A lysine on a helix of this YfiR family protein from Thalassobaculum stood out in the binding site, a long charged side chain among neighbours such as proline, alanine and valine. The binder was a nanobody, numbered here sequentially along its chain rather than by an antibody scheme. All structures and binding outcomes came from computation, and none was measured in the lab.

Target sequence: MALASLLATGAVAHPDDDPKAAAVKAAFVYNFAKFATWPARRFLSPSAPVILCVRGDDLEWRALRPLTEKQIGEHPVEVRVLDADMPVDACHIFFSSEFVSGGSLRDALATASRYAVLMVSDMPGFASLGGHIGLVQDHNRLRFQVNLDSVTRTGVKLSSKLLQLAEIVGPASQ

Starting binder: QVQLQESGGGLVQAGGSLRLSCAASGSLTDINIVGWYRQAPGKQREFVAISYLGLPNYAGSVKGRFTISRDNAKNTVYLQMNSLEPEDTAVYYCNVEDGFGEYWGQGTQVTVSA

The predicted pose of the binder on its target:
Amino acid sequence: MALASLLATGAVAHPDDDPKAAAVKAAFVYNFAKFATWPARRFLSPSAPVILCVRGDDLEWRALRPLTEKQIGEHPVEVRVLDADMPVDACHIFFSSEFVSGGSLRDALATASRYAVLMVSDMPGFASLGGHIGLVQDHNRLRFQVNLDSVTRTGVKLSSKLLQLAEIVGPASQ
Amino acid sequence: QVQLQESGGGLVQAGGSLRLSCAASGSLTDINIVGWYRQAPGKQREFVAISYLGLPNYAGSVKGRFTISRDNAKNTVYLQMNSLEPEDTAVYYCNVEDGFGEYWGQGTQVTVSA
Repeated sequence: MALASLLATGAVAHPDDDPKAAAVKAAFVYNFAKFATWPARRFLSPSAPVILCVRGDDLEWRALRPLTEKQIGEHPVEVRVLDADMPVDACHIFFSSEFVSGGSLRDALATASRYAVLMVSDMPGFASLGGHIGLVQDHNRLRFQVNLDSVTRTGVKLSSKLLQLAEIVGPASQ
Repeated sequence: QVQLQESGGGLVQAGGSLRLSCAASGSLTDINIVGWYRQAPGKQREFVAISYLGLPNYAGSVKGRFTISRDNAKNTVYLQMNSLEPEDTAVYYCNVEDGFGEYWGQGTQVTVSA
């Protein structure tokens, strides 16, 4: 019975409803935050939250939301969903697939450098264009690129353990 | 590198239960995304359950009947399958991913007779 498989899918949903793909992205974001160190002024107290901000579709938000149950050291994780025109300066780490819809990448990166915000995206070429951490699909695996020069300008430090796993891309043109 | 070995499959009557185990050769942590997938003959492999950051997610067809769990001290992932139906008949595959690597087991056969 070749057609029985069509009845097994209670999810006649879009292909991007696969919970694994979004869960993998969420795991990367959590790891980036876990292996990052922000300037001390970014925390009001030793137990102030690490603020993870997301701008994207519902699946990305839903995969990141469970992180609010986690901690990084003594910092509880707080997940915030940002509208296109909301500022990112309160975020410690910011994920978006839609940088062009929220303003220019250049303006976002300038804000991130000023406020020590770690910027993450799966936009093609994100790290090569000056973004901090770019998620890259390689066959059936998600990998990541780090523009170390751009990260260094923010004052956020990434641990050597994380960097050993990254593809380090060269300095941004400029 | 992680190697995965499933066990616990077999033949069971409809309405019965089975517990699948997946032994991992490397350490498992909360950030590992662990999961179960299944493939019936002539069909595509389909999602059954995942657990990441301690939180489970299930395919609609198994929700309420199957429970994913793990014992990180034993580096083992489990799938408790209750109220089994003939439509659950498939080869069940364990999957572990940490964002840096993805690993699959060889599969274990589950057959549910009417």

That lysine, target K20, formed salt bridges with binder E97 and E102 and a hydrogen bond with N95, all in CDR3. Nearby, binder F47, I50 and N57 gathered around target P19. This design was the initial reference, and each step changed the reference of the time.

The first step made two changes in CDR2, L to E at position 53 and G to Q at position 54, and predicted binding deteriorated sharply. Binder L53 had rested against target L67 and K70, while G54 had no lasting contact. The variant could not be placed reliably on the target. Although a glutamate might pair with K70, losing the leucine's nonpolar surface or the glycine's backbone freedom may have mattered more.

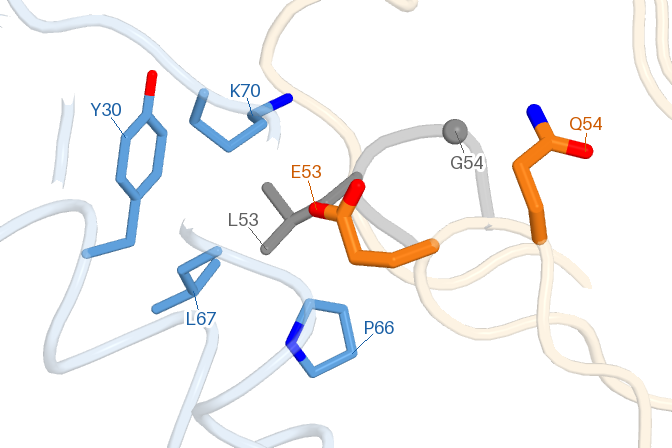
L to E at position 53 and G to Q at position 54, with old side chains gray, new ones orange, and target Y30, P66, L67 and K70 blue. Here and below, any dashes link polar atoms that lie close in one sampled model; the text counts only contacts that most of the models share.

With I to D at position 33 in CDR1 and D to E at position 98 in CDR3, expected affinity was severely compromised. Binder I33 had covered target A23 and V24, whereas D98 only grazed target N31. No dependable complex emerged. Burying a carboxylate against small nonpolar side chains is costly, which made position 33 the likelier cause, though neither change was tested alone.

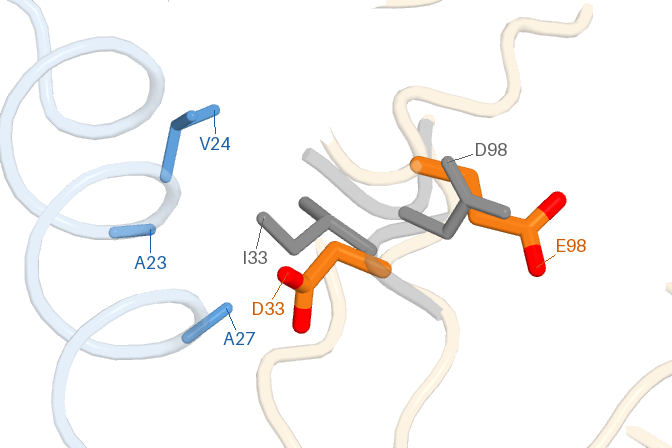
I to D at position 33 and D to E at position 98, overlaid on the reference pose beside target A23, V24 and A27.

The variant with G to L at position 54, N to H at position 57 and F to V at position 100 lost much of its predicted affinity. Binder F100, in CDR3, had lain in a hydrophobic patch of target F28, F144, L162 and L165, with a backbone hydrogen bond to target R141. The variant's placement was uncertain. Valine may have fitted that patch poorly, but replacing the glycine or disturbing the contact with target P19 could also have contributed.

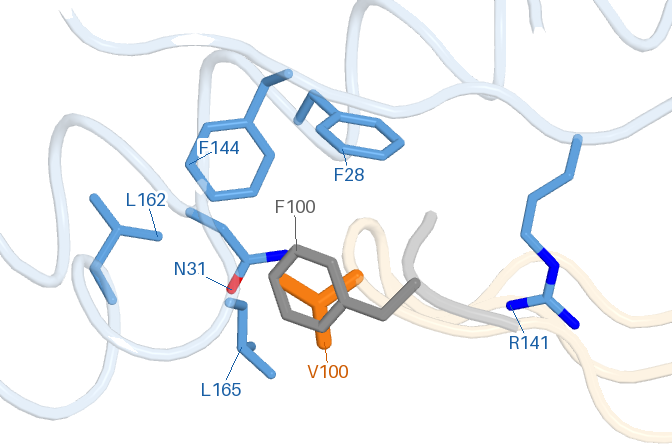
F to V at position 100, with target F28, N31, R141, F144, L162 and L165.

The computed verdict on F to L at position 100 was improved binding, and this variant became the reference. Leucine kept target F28, F144 and L165 and added N31, giving up L162 and the bond to R141. Elsewhere, binder framework residue Y37 gained a hydrogen bond to target K20. The smaller hydrophobic side chain perhaps let the binder settle more comfortably.

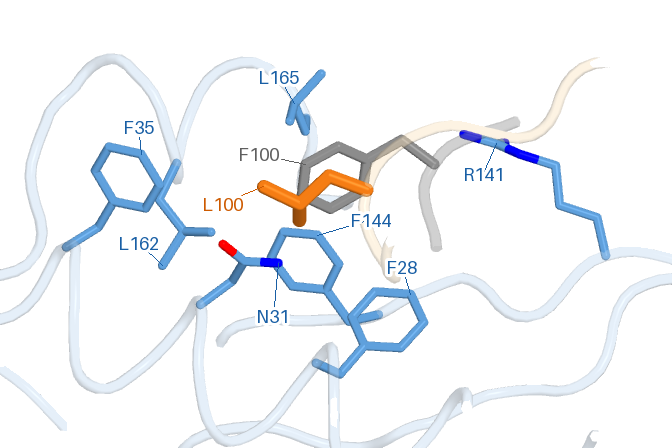
F to L at position 100, with target F28, N31, F35, R141, F144, L162 and L165.

Combining N to D at position 32 with N to W at position 57 was a large predicted setback. Binder N32, in CDR1, had no regular partner, and N57 had leaned on target P19. With no trustworthy structure for the variant, the contacts could not say whether the added charge or the added bulk was responsible.

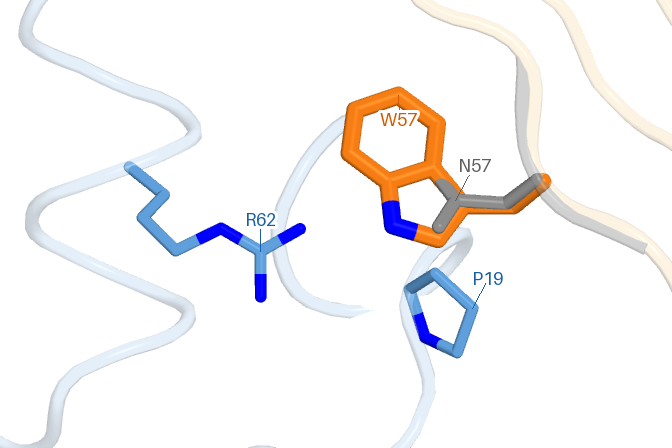
N to W at position 57, overlaid on the reference pose beside target P19 and R62.

After N to W at position 57 together with D to R at position 98, modelled binding deteriorated. The tryptophan kept target P19 and reached L59 and R62, but the arginine lost the backbone hydrogen bond that binder D98 made to target N31 in the reference. Binder Y52 also traded its contact with target A26 for a hydrogen bond to the backbone of A63. The loss at position 98 may have outweighed the tryptophan's wider reach, although the two effects were not separated.

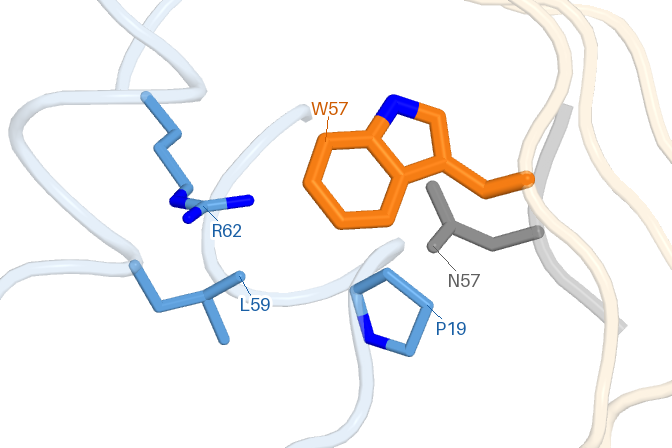
N to W at position 57, with target P19, L59 and R62.

For D to S at position 30, in CDR1, predicted affinity was badly compromised. Binder D30 had formed a salt bridge with target K70 in the starting design, but only brushed it in the reference. Even so, the serine variant found no convincing position on the target. Longer-range attraction to the lysine may have helped hold this particular pose, but so faint a contact did not explain the size of the drop.

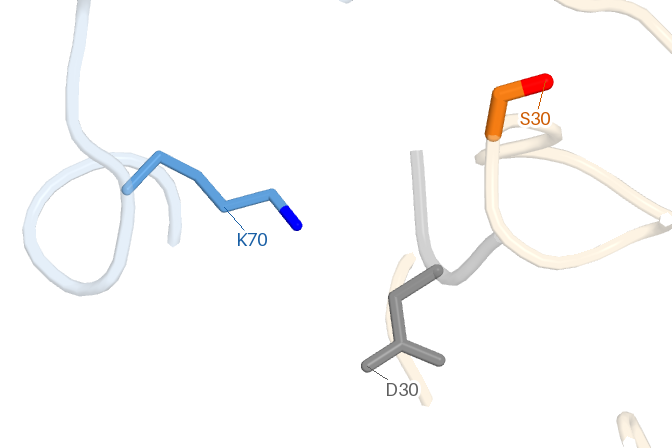
D to S at position 30, overlaid on the reference pose beside target K70.

The variant carrying Y to N at position 52 and L to V at position 100 lost a great deal of expected affinity. Binder Y52, in CDR2, had spread over target A23, A26 and A63, and L100 had occupied the patch around target F28. Both replacements removed nonpolar surface, and the complex became unreliable. Alanines leave room for a broad ring, which asparagine probably could not replace, but the valine may have shared the blame.

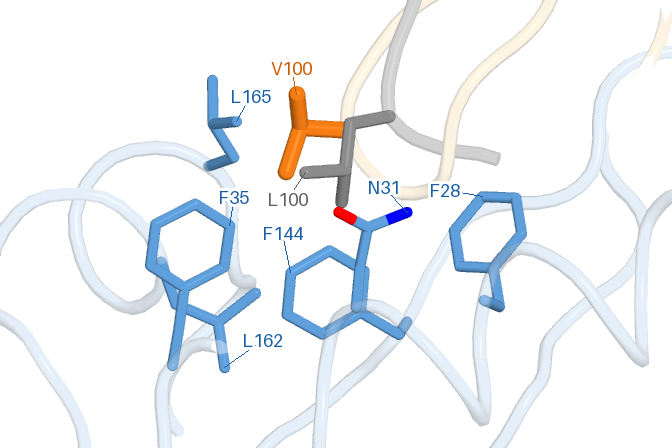
L to V at position 100, with target F28, N31, F35, F144, L162 and L165.

The verdict on D to S at position 30, N to W at position 57 and L to S at position 100, made together, was improved predicted binding. All three were carried into the new reference. The pose shifted, and binder W57 lay against target P19, L59, R62 and A63. Binder S100 left the hydrophobic patch and only skimmed target R141, while S30 had no steady partner.

In the binder framework, Y37 moved its hydrogen bond from target K20 to D18, and F47 also reached D18. Binder I31 lost its contact with target Y30, as did binder I50 with target K20. The serine at position 30 had done harm alone, and the tryptophan had appeared in two losing variants, so their effects evidently depended on context. One reading was that releasing position 100 let the binder move to where the tryptophan fitted better and D30 was no longer needed.

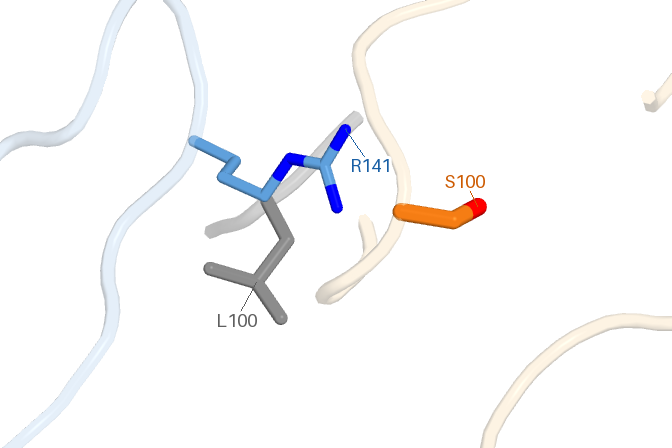
L to S at position 100, with the earlier binder overlaid on the variant's pose beside target R141.

Changing I to T at position 31, in CDR1, amounted to a major computed setback. Binder I31 made only glancing contact with target A27 and N31, yet the threonine variant could not be positioned with confidence. The contacts did not account for this, though the isoleucine might have supported the shape of its own loop.

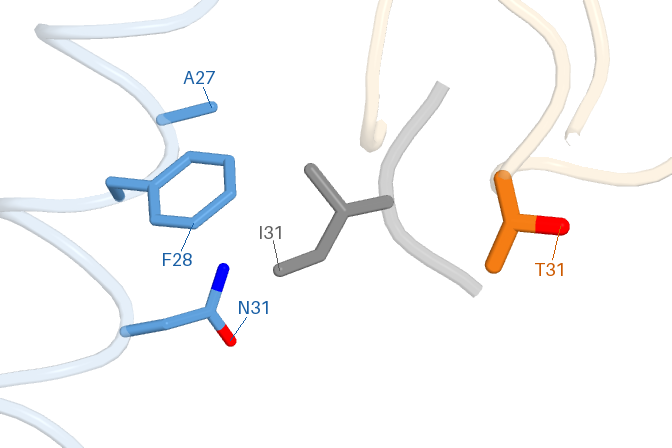
I to T at position 31, with target A27, F28 and N31.

Predicted binding after W to R at position 57 remained comparable, and the reference kept its tryptophan. Where the indole had pressed against target P19, L59, R62 and A63, the arginine lightly touched P19, R62, A63 and P66. The thinner contacts did not explain the even result. A long side chain with a flat end may have been enough in this pose.

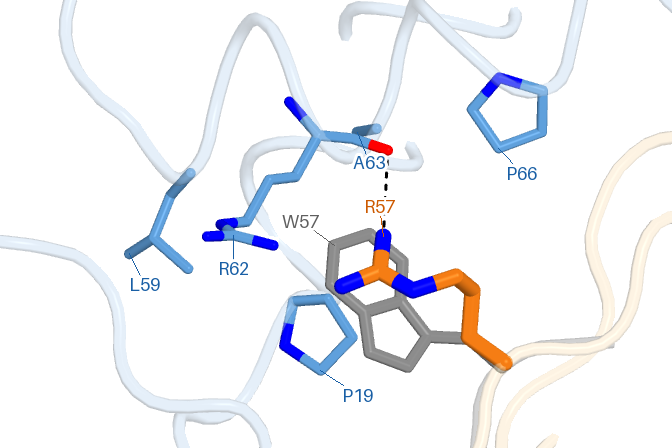
W to R at position 57, with target P19, L59, R62, A63 and P66.

With Y to F at position 52 and W to N at position 57, modelled affinity was heavily compromised. Binder Y52 had sat on target A23 and hydrogen bonded to the backbone of A63. The variant adopted a different pose, with F52 among target F28, N31, F32, F35, F144, L162 and L165, and binder N57 bonded to the backbone of target Q164. Removing both the hydroxyl and the indole probably cost CDR2 its hold on the helices, and extensive hydrophobic contact elsewhere did not compensate.

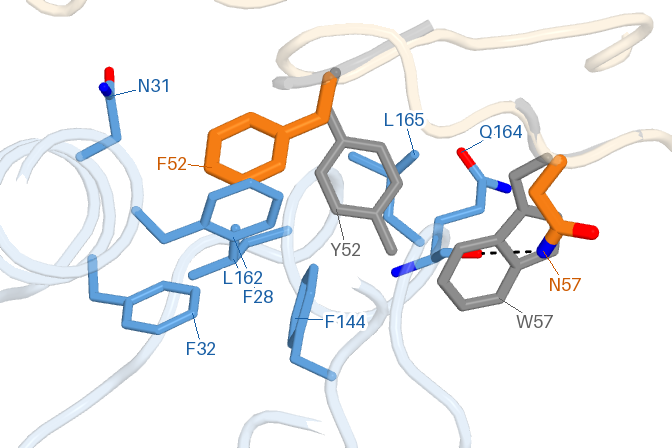
Y to F at position 52 and W to N at position 57, with the earlier binder overlaid on the variant's pose beside target F28, N31, F32, F144, L162, Q164 and L165.

The variant with D to S at position 98 and G to D at position 99 gained predicted affinity and became the reference. Position 98 had no persistent contact before or after. Binder G99 had only grazed target R141, on a strand, whereas D99 formed a backbone hydrogen bond to it. Moving the negative charge one place along CDR3 may have suited that arginine, and replacing glycine may have steadied the loop, but neither change was isolated.

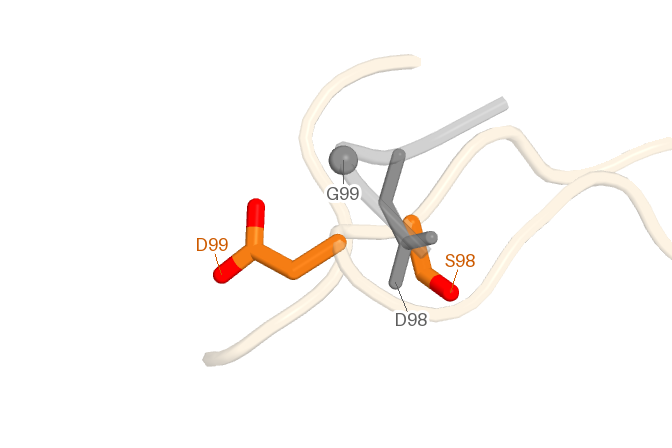
G to D at position 99 and D to S at position 98, with no target residue near enough to be drawn.

The verdict on L to W at position 55 with W to F at position 57 was greatly reduced binding in the prediction. Binder L55 had fitted against target P66 and L67, and W57 had spanned the space from target P19 to A63. No well-defined complex remained. A tryptophan at position 55 could have crowded the helix, while phenylalanine at position 57 may have lacked the reach of tryptophan or arginine.

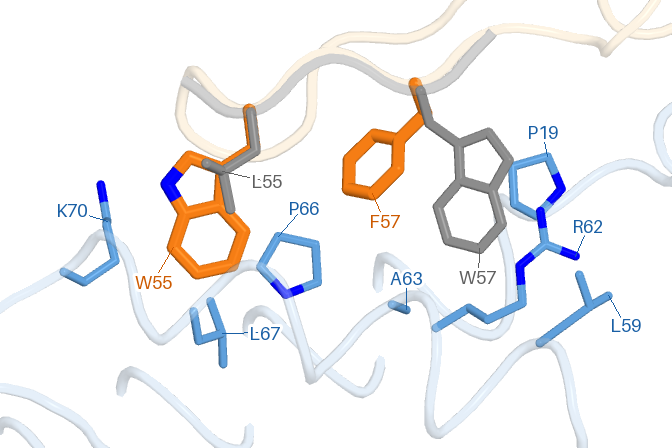
W to F at position 57 and L to W at position 55, overlaid on the reference pose beside target P19, L59, R62, A63, P66, L67 and K70.

Changing Y to P at position 52 was a severe predicted setback. The tyrosine had covered target A23 and A63 and bonded to the backbone of A63, whereas the proline ended up against target A27 and F28 in a different pose. Proline offered neither the aromatic ring nor the hydroxyl, and it may also have distorted the CDR2 backbone.

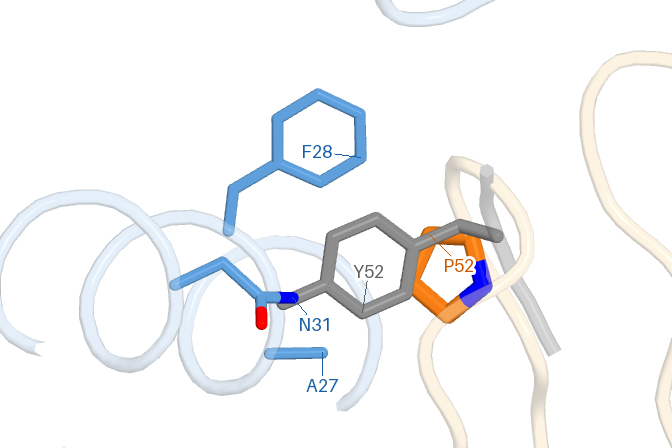
Y to P at position 52, with the earlier binder overlaid on the variant's pose beside target A27, F28 and N31.

The best design overall was the reference from the thirteenth step, which differed from the start by S30, W57, S98, D99 and S100. It was predicted to bind far better than the starting nanobody, with a confidently modelled interface.

Final binder: QVQLQESGGGLVQAGGSLRLSCAASGSLTSINIVGWYRQAPGKQREFVAISYLGLPWYAGSVKGRFTISRDNAKNTVYLQMNSLEPEDTAVYYCNVESDSGEYWGQGTQVTVSA

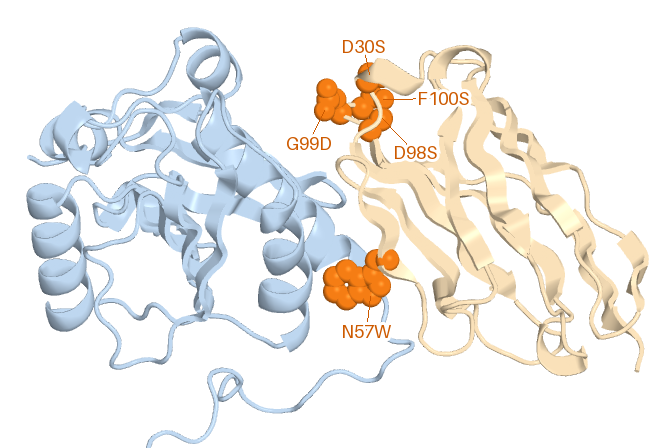
The whole final complex, with the target pale blue, the binder pale orange and the side chains that differ from the start as orange spheres.

The predictions favored a binder that gripped the target's helices mainly through CDR2. They preferred tyrosine at position 52, lying over target A23 and A63 and bonding to the backbone, and a long side chain at position 57, tryptophan or arginine, near target P19 and R62. Leucines at positions 53 and 55 covered target A27, Y30, P66 and L67, while binder I33, F47 and I50 supplied nonpolar surface around target P19, A23 and V24. Polar partners surrounded this core: binder N95 and E102 for target K20, binder Y37 for target D18, binder G60 and S61 for the target loop at P15 and D16, and binder D99 for target R141.

Filling the hydrophobic patch around target F28 proved optional, since serine at position 100 served in combination with S30 and W57. The predictions argued against proline at position 52 and threonine at position 31. Less certainly, because these came with other changes, they disfavored acidic residues at positions 33 and 53, replacement of G54, extra bulk at position 55 and valine at position 100. They also favored judging each change in its context, since one that failed alone belonged to the best design.